# Tuning an antibody Fv against a glutaredoxin family protein

The target is a glutaredoxin family protein from a Chloroflexota bacterium, and the binder is an antibody Fv. All structures and changes in binding here come from computation, not experiment.

Target sequence: MALQPHPGTLLLYRRTDCTLCDEARILVQAALEQRVLRGESAVSVREVDVASDAELERRFGASVPVLSIDGMELGLAVSGRQIQAFLDRALGRAV

Starting design: VH: QVQLQESGPELVKPGASVKISCKASGYTFTKYEMSWVKQSNGKSLEWIGIILPKSGGTNYNQKFKGKATLTVDQASSTAYMQLNSLTSEDSAVYYCVRMDQGQGVFDYWGQGTTLTVSS VL: DIVLTQSPSSIYASLGERVTLTCKASQDIVDLFNWFQQKPGKSPKTLIYRSDRLLDGVPSRFSGGGSGQDYSLTISSLEFEDIGIYYCLQLSPTTYTFGGGTRLEIK

Residues are numbered sequentially along each chain, not by an antibody scheme. Binder residues are marked VH or VL.

In the starting model, CDR-H3 lies against the target where a loop runs into a helix. VH Gly102 makes backbone-to-backbone hydrogen bonds with target Thr19 and Leu20, flanked by hydrogen bonds from VH Gln101 and Gln103. CDR-H2 rests near target Glu57, Gly61 and Ala62. VL covers a greasy patch of target Leu20, Leu76 and Val78, and VL Arg50 pairs with target Glu23.

Each variant applies one or two swaps to the parent, meaning the best design so far.

1. VH Leu52 rests against target Gly61 and Ala62, while VH Gly102 bonds to the backbone of target Thr19 and Leu20. Does predicted binding get better or worse with VH Leu52Tyr/Gly102Ser? Result: worse, most likely. The model finds no reliable placement for this variant. Both swaps add bulk close to the target's backbone, so crowding is plausible, but either could be responsible.

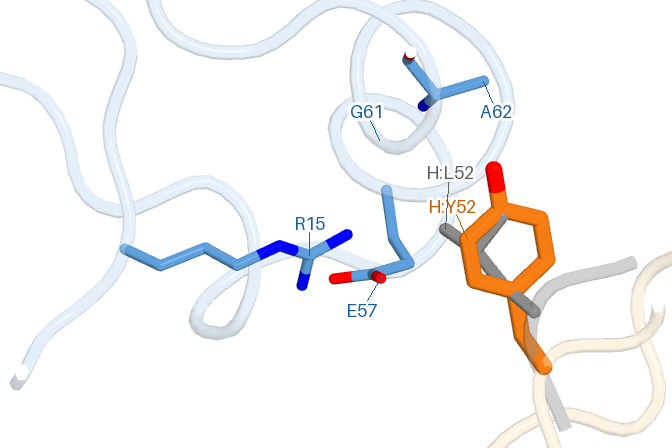
VH Leu52Tyr near target Arg15, Glu57, Gly61 and Ala62, with the old side chain in gray, the new one in orange and target residues in blue. Only one of the repeated predictions is pictured each time, with dashes for its possible hydrogen bonds; the text counts only contacts that most of the models share.

2. VH Gly104 only grazes target Leu20. VL Arg50 lies against that same leucine and forms a salt bridge with target Glu23. Would VH Gly104Met/VL Arg50Tyr help or hurt the interaction? Result: it is predicted to hurt, and the docking becomes uncertain. Tyrosine cannot replace arginine's charge, and methionine may not fit where glycine sat.

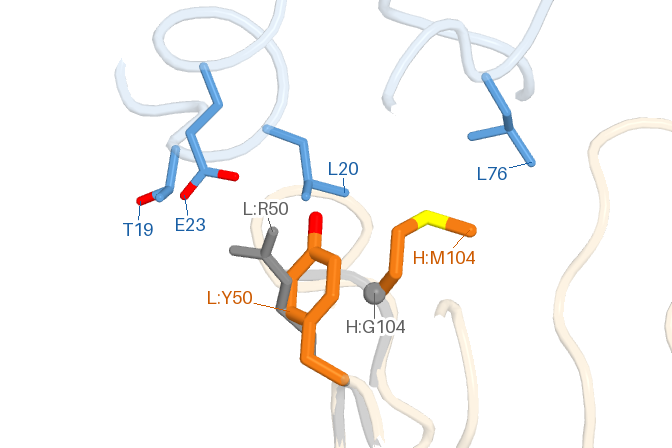
VL Arg50Tyr and VH Gly104Met laid onto the parent's pose, with target Thr19, Leu20, Glu23 and Leu76.

3. VH Gly102 holds the backbone of target Thr19 and Leu20, and VL Tyr96 brushes target Ala62. Is binding better after VH Gly102His/VL Tyr96Phe, or not? Result: not; it is predicted to be worse. No dependable pose emerges. A ring at a close backbone contact seems more disruptive than a missing hydroxyl, though the swaps are not tested separately.

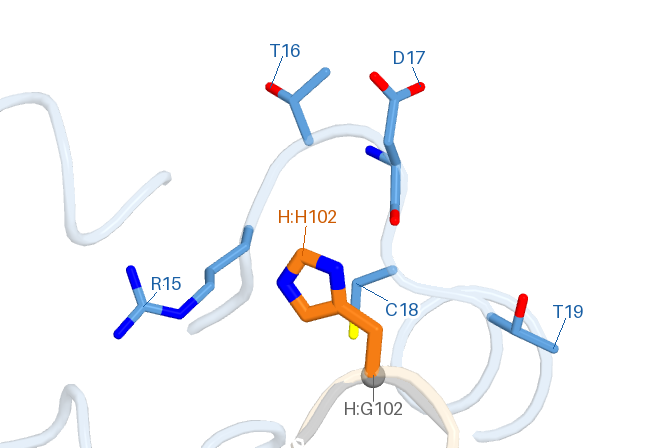
VH Gly102His beside target Arg15, Asp17, Cys18 and Thr19.

4. VL Leu91, in CDR-L3, makes only glancing contact with target Leu76. Should we expect VL Leu91Pro to boost binding? Result: yes, a boost is predicted. Proline settles against target Leu76, and VL Val30 gains contact with target Ser79. The rigid ring may shape the loop to suit this hydrophobic patch. This variant becomes the parent.

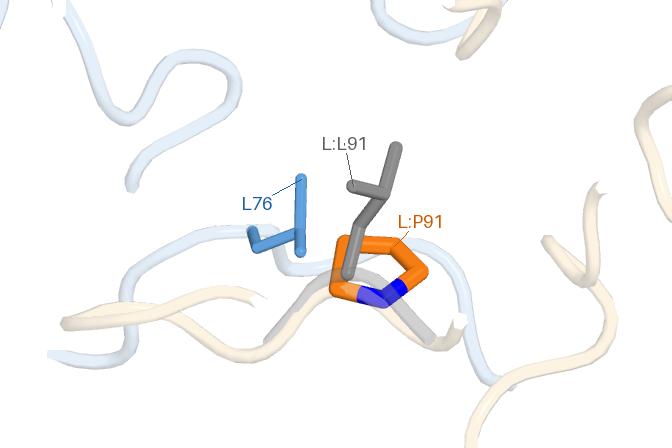
VL Leu91Pro beside target Leu76.

5. In this parent, VL Asp28 forms a salt bridge with target Arg81, and VL Pro93 sits against target Gly75. How does VL Asp28Gln/Pro93Met rate as a modification? Result: very harmful, the prediction says, with no clear binding position. Glutamine gives up the negative charge, while methionine replaces a compact ring with a long, flexible chain. Either could unsettle the VL side.

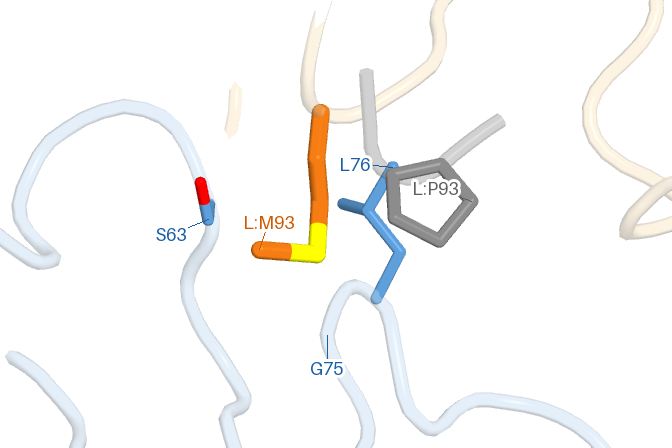
VL Pro93Met near target Ser63, Gly75 and Leu76.

6. VH Gly57, in CDR-H2, has no lasting contact with the target. Suppose VH Gly57Tyr is introduced: what happens to binding? Result: probably little change. The tyrosine lies against target Ala54, Glu57 and Arg58 and hydrogen-bonds to the Ala54 backbone, yet these contacts bring no predicted gain. Perhaps losing glycine's freedom costs the loop as much as the ring earns. The parent stays.

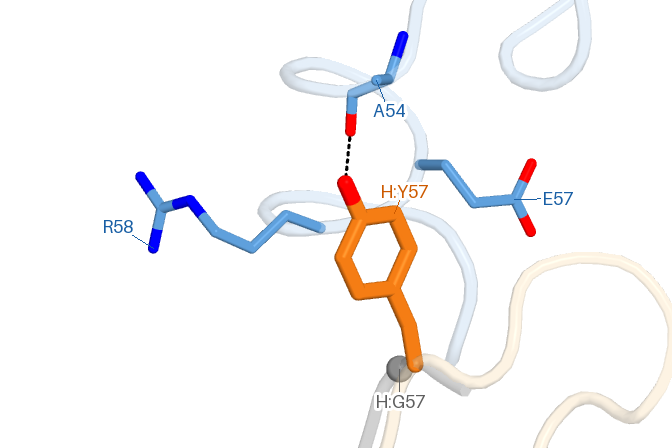
VH Gly57Tyr with target Ala54, Glu57 and Arg58.

7. VH Gly102 bonds to the backbone of target Thr19 and Leu20, and VL Pro91 leans on target Leu76. Is VH Gly102Ser/VL Pro91Leu expected to bind better or worse? Result: worse, most likely. Serine touches target Cys18 and keeps the Leu20 bond but loses the one to Thr19. Leucine again only skims target Leu76, and VH Gln101 gains a bond to the target Gly61 backbone. Undoing variant 4 could explain the decline by itself, so serine's share is unclear.

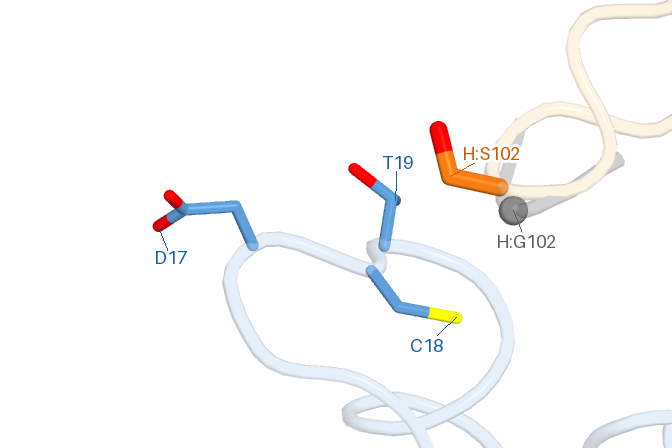
VH Gly102Ser beside target Asp17, Cys18 and Thr19.

8. VH Glu33, which paired with target Arg15 at the start, now hardly reaches it. VL Arg50 still contacts target Leu20 and Glu23. Would VH Glu33Arg/VL Arg50Leu help or hurt? Result: it is expected to hurt badly, and the model cannot settle on a pose. Both swaps look electrostatically unfavorable: one puts a positive charge near target Arg15, and the other removes a partner of target Glu23.

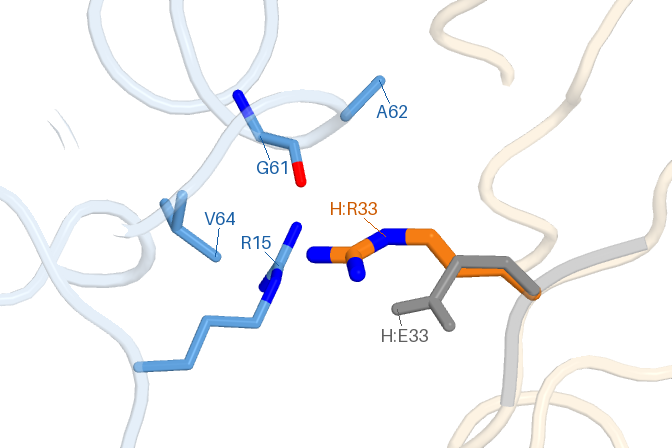
VH Glu33Arg laid onto the parent's pose, near target Arg15, Gly61, Ala62 and Val64.

9. VH Gly57 makes no stable contact, while VH Gln103 hydrogen-bonds to target Thr19 and the backbone of target Asp17. Does binding improve after VH Gly57Glu/Gln103Ser, or not? Result: no, it is predicted to be much worse. The complex has no trustworthy arrangement. Serine may be too short for glutamine's bonds, and the new glutamate may be repelled by target Glu57.

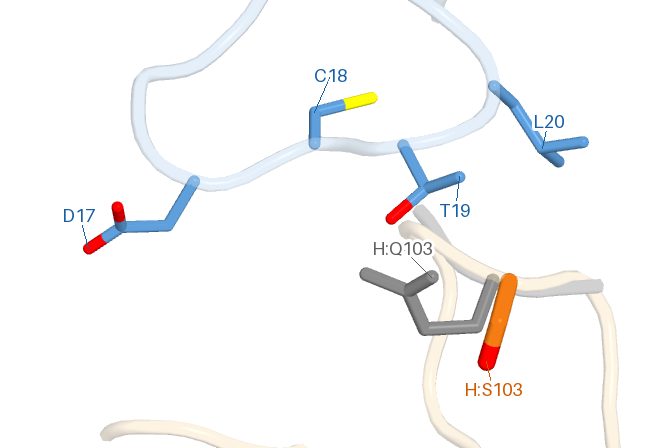
VH Gln103Ser with target Asp17, Cys18, Thr19 and Leu20.

10. Neither VH Pro53 nor VH Gly57 touches the target consistently. Should we expect a boost from VH Pro53Thr/Gly57Tyr? Result: yes, a large one is predicted. The tyrosine lies along target Glu57 and Arg58, while the threonine stays out of contact. VH Gln101 gains hydrogen bonds to target Arg15 and the Gly61 backbone, and lets go of Ala62. Tyrosine alone made no real difference in variant 6, so threonine matters, either by itself or in combination. Removing the proline may let CDR-H2 sit more comfortably. Both swaps pass into the new parent.

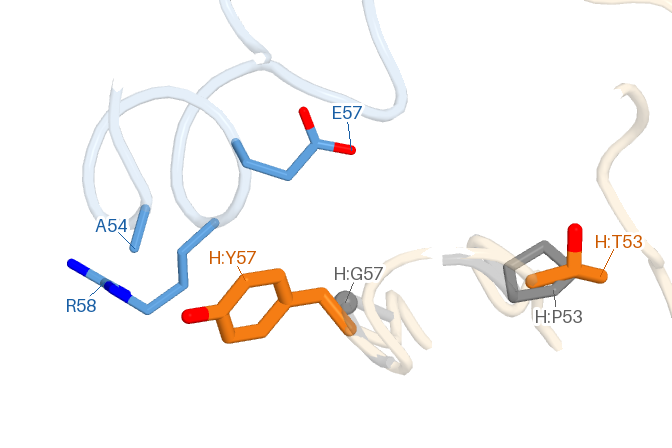
VH Pro53Thr/Gly57Tyr with target Ala54, Glu57 and Arg58.

11. VL Val30 rests on target Val78 and Ser79, and VL Pro91 now only grazes target Leu76. How should we rate VL Val30Thr/Pro91Leu? Result: beneficial, according to the prediction. Both positions keep the contacts they had, and VL Arg53 gains a salt bridge with target Glu23. Threonine is about valine's size, and its hydroxyl may suit the polar edge by target Ser79. Proline's earlier advantage may have faded as its contact loosened. Neither swap can be credited alone, and both carry forward in the new parent.

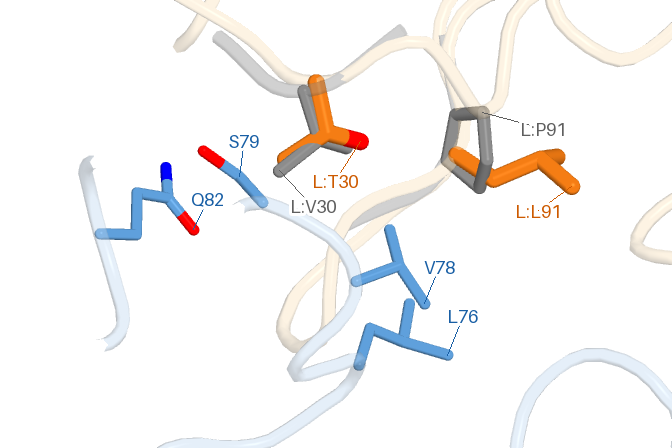
VL Val30Thr/Pro91Leu with target Leu76, Val78, Ser79 and Gln82.

12. VL Thr30 sits against target Val78 and Ser79. Suppose it is swapped, as VL Thr30Trp: what becomes of binding? Result: it is predicted to weaken sharply. Tryptophan touches target Ser79 and Gln82 but loses Val78, while VH Gln101 picks up contact and a hydrogen bond with target Ala62. The large ring probably cannot fit the spot that valine and threonine both occupy.

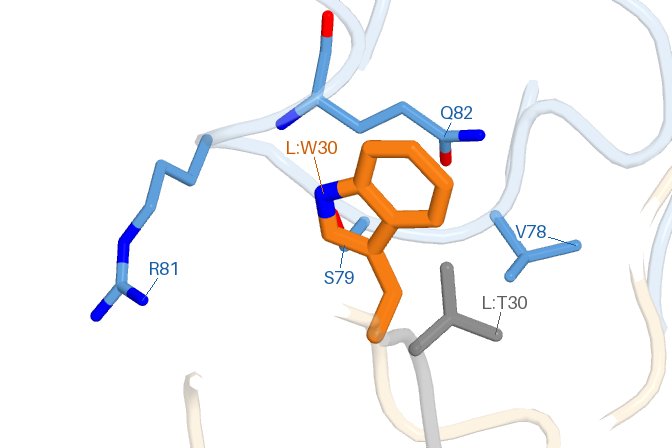
VL Thr30Trp near target Val78, Ser79, Arg81 and Gln82.

13. VH Gln103 both hydrogen-bonds to target Thr19 and lies against it. Does predicted binding get worse or better with VH Gln103Asn? Result: most likely neither. The shorter amide keeps the hydrogen bond and gives up the packing, which suggests that the packing adds little. The parent keeps glutamine.

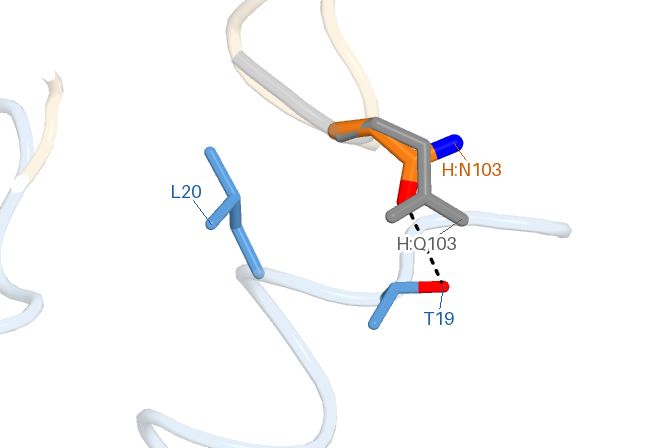
VH Gln103Asn beside target Thr19 and Leu20.

14. VH Gln103 engages target Thr19 as before, and VL Phe33 has no regular contact with the target. Would VH Gln103Asn/VL Phe33Val help or hurt? Result: neither, really, in the model. Asparagine again bonds to target Thr19, and valine stays off the interface. VL Asp28 gains a hydrogen bond to target Gln82 without any evident benefit. Neither swap is kept.

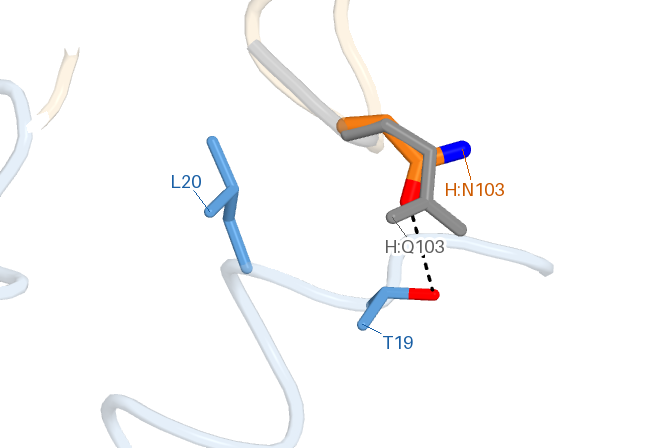
VH Gln103Asn, in the double variant, with target Thr19 and Leu20.

15. VH Ser55 touches target Glu57, and VH Gly102 supplies the backbone bonds to target Thr19 and Leu20. Is binding better after VH Ser55Tyr/Gly102Pro, or not? Result: not; it is computed to be far worse, with no convincing docked position. Proline lacks a backbone NH and restricts the loop's shape, so it could disrupt those bonds. Tyrosine may also crowd target Glu57.

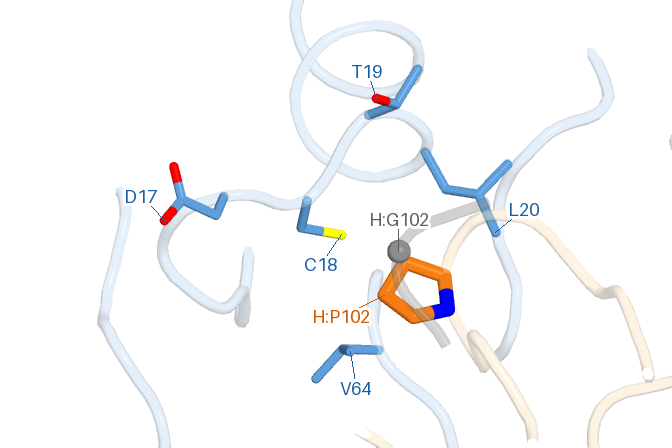
VH Gly102Pro laid onto the parent's pose, near target Asp17, Cys18, Thr19, Leu20 and Val64.

16. VL Leu32 nestles among target Leu20, Leu76 and Val78, and VH Gly102 meets the backbone of target Thr19 and Leu20. Should we expect VH Gly102Asp/VL Leu32Phe to boost binding? Result: no, a steep decline is predicted, and the pose is left in doubt. Aspartate would push a charge into close quarters near target Asp17, and phenylalanine may overfill the leucine's niche.

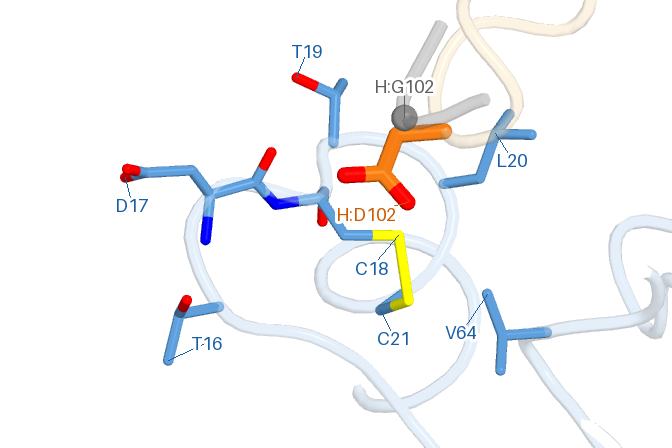
VH Gly102Asp laid onto the parent's pose, among target Asp17, Cys18, Thr19, Leu20 and Cys21.

17. VL Phe33, in CDR-L1, does not steadily touch the target. How does VL Phe33Val rate on its own? Result: neutral, most likely. Valine makes no lasting contact either. The salt bridge between VL Arg53 and target Glu23 disappears at no clear predicted cost, which argues against it being the main reason for variant 11's gain. The parent is unchanged.

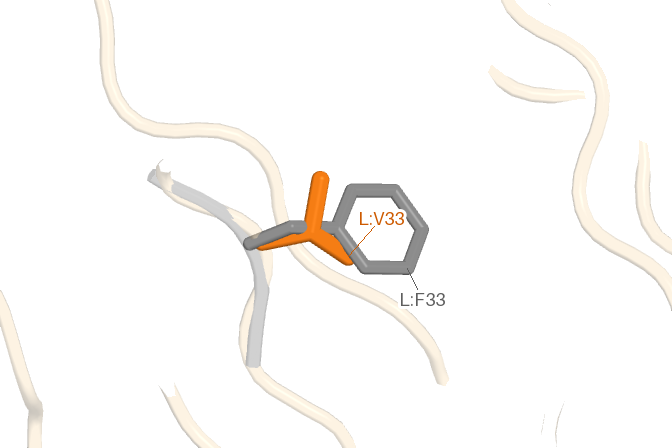
VL Phe33Val, with no target residue close enough to be drawn.

18. VH Tyr57 lies along target Glu57 and Arg58, and VH Gly104 brushes target Leu20. Suppose VH Tyr57Phe/Gly104Ala is introduced: what happens to binding? Result: it is predicted to weaken. Both new residues keep the same contacts, so these do not explain the loss. The hydroxyl may suit this charged surface, or CDR-H3 may need glycine's flexibility.

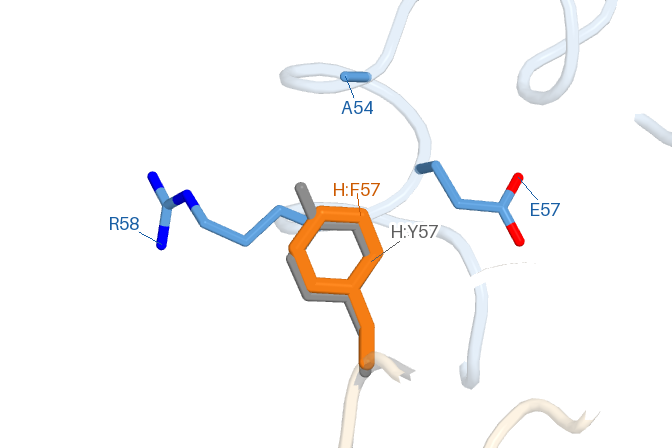
VH Tyr57Phe with target Ala54, Glu57 and Arg58.

The best design overall is variant 11, which has a confidently modelled interface and is predicted to bind far better than the start. It carries VH Pro53Thr/Gly57Tyr and VL Val30Thr, with VL position 91 back at its original leucine.

Final design: VH: QVQLQESGPELVKPGASVKISCKASGYTFTKYEMSWVKQSNGKSLEWIGIILTKSGYTNYNQKFKGKATLTVDQASSTAYMQLNSLTSEDSAVYYCVRMDQGQGVFDYWGQGTTLTVSS VL: DIVLTQSPSSIYASLGERVTLTCKASQDITDLFNWFQQKPGKSPKTLIYRSDRLLDGVPSRFSGGGSGQDYSLTISSLEFEDIGIYYCLQLSPTTYTFGGGTRLEIK

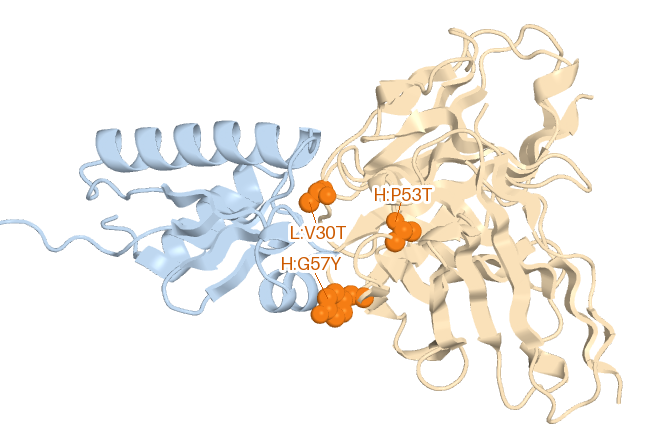
The whole final complex, with the target in pale blue, the binder in pale orange and side chains that differ from the start as orange spheres.

So what does this target want from a binder? At the center, the predictions favor glycine at VH 102, backbone to backbone with target Thr19 and Leu20. Every variant that replaces it fares worse, though each also carries a second swap. Amides flank it: VH Gln101 reaches target Arg15 and Gly61, and either glutamine or asparagine at VH 103 serves target Thr19. In CDR-H2, the favored combination is VH Thr53 with Tyr57 along target Glu57 and Arg58, while VH Leu52 and Ser55 stay in place.

On the VL side, the models favor modest side chains over the hydrophobic patch: VL Leu32 among target Leu20, Leu76 and Val78, VL Pro93 against target Gly75 and Leu76, and VL Thr30 by target Val78 and Ser79. Complementary charges line the rim, with VL Arg50 facing target Glu23 and VL Asp28 facing target Arg81.

The clearest thing to avoid is a bulky ring at VL 30. Paired swaps also caution against enlarging VH Gly102 or Gly104, removing the rim charges, or placing like charges face to face. Extra contacts alone are no guarantee of better predicted binding, and a residue that stays off the target, such as VH Thr53, can still matter.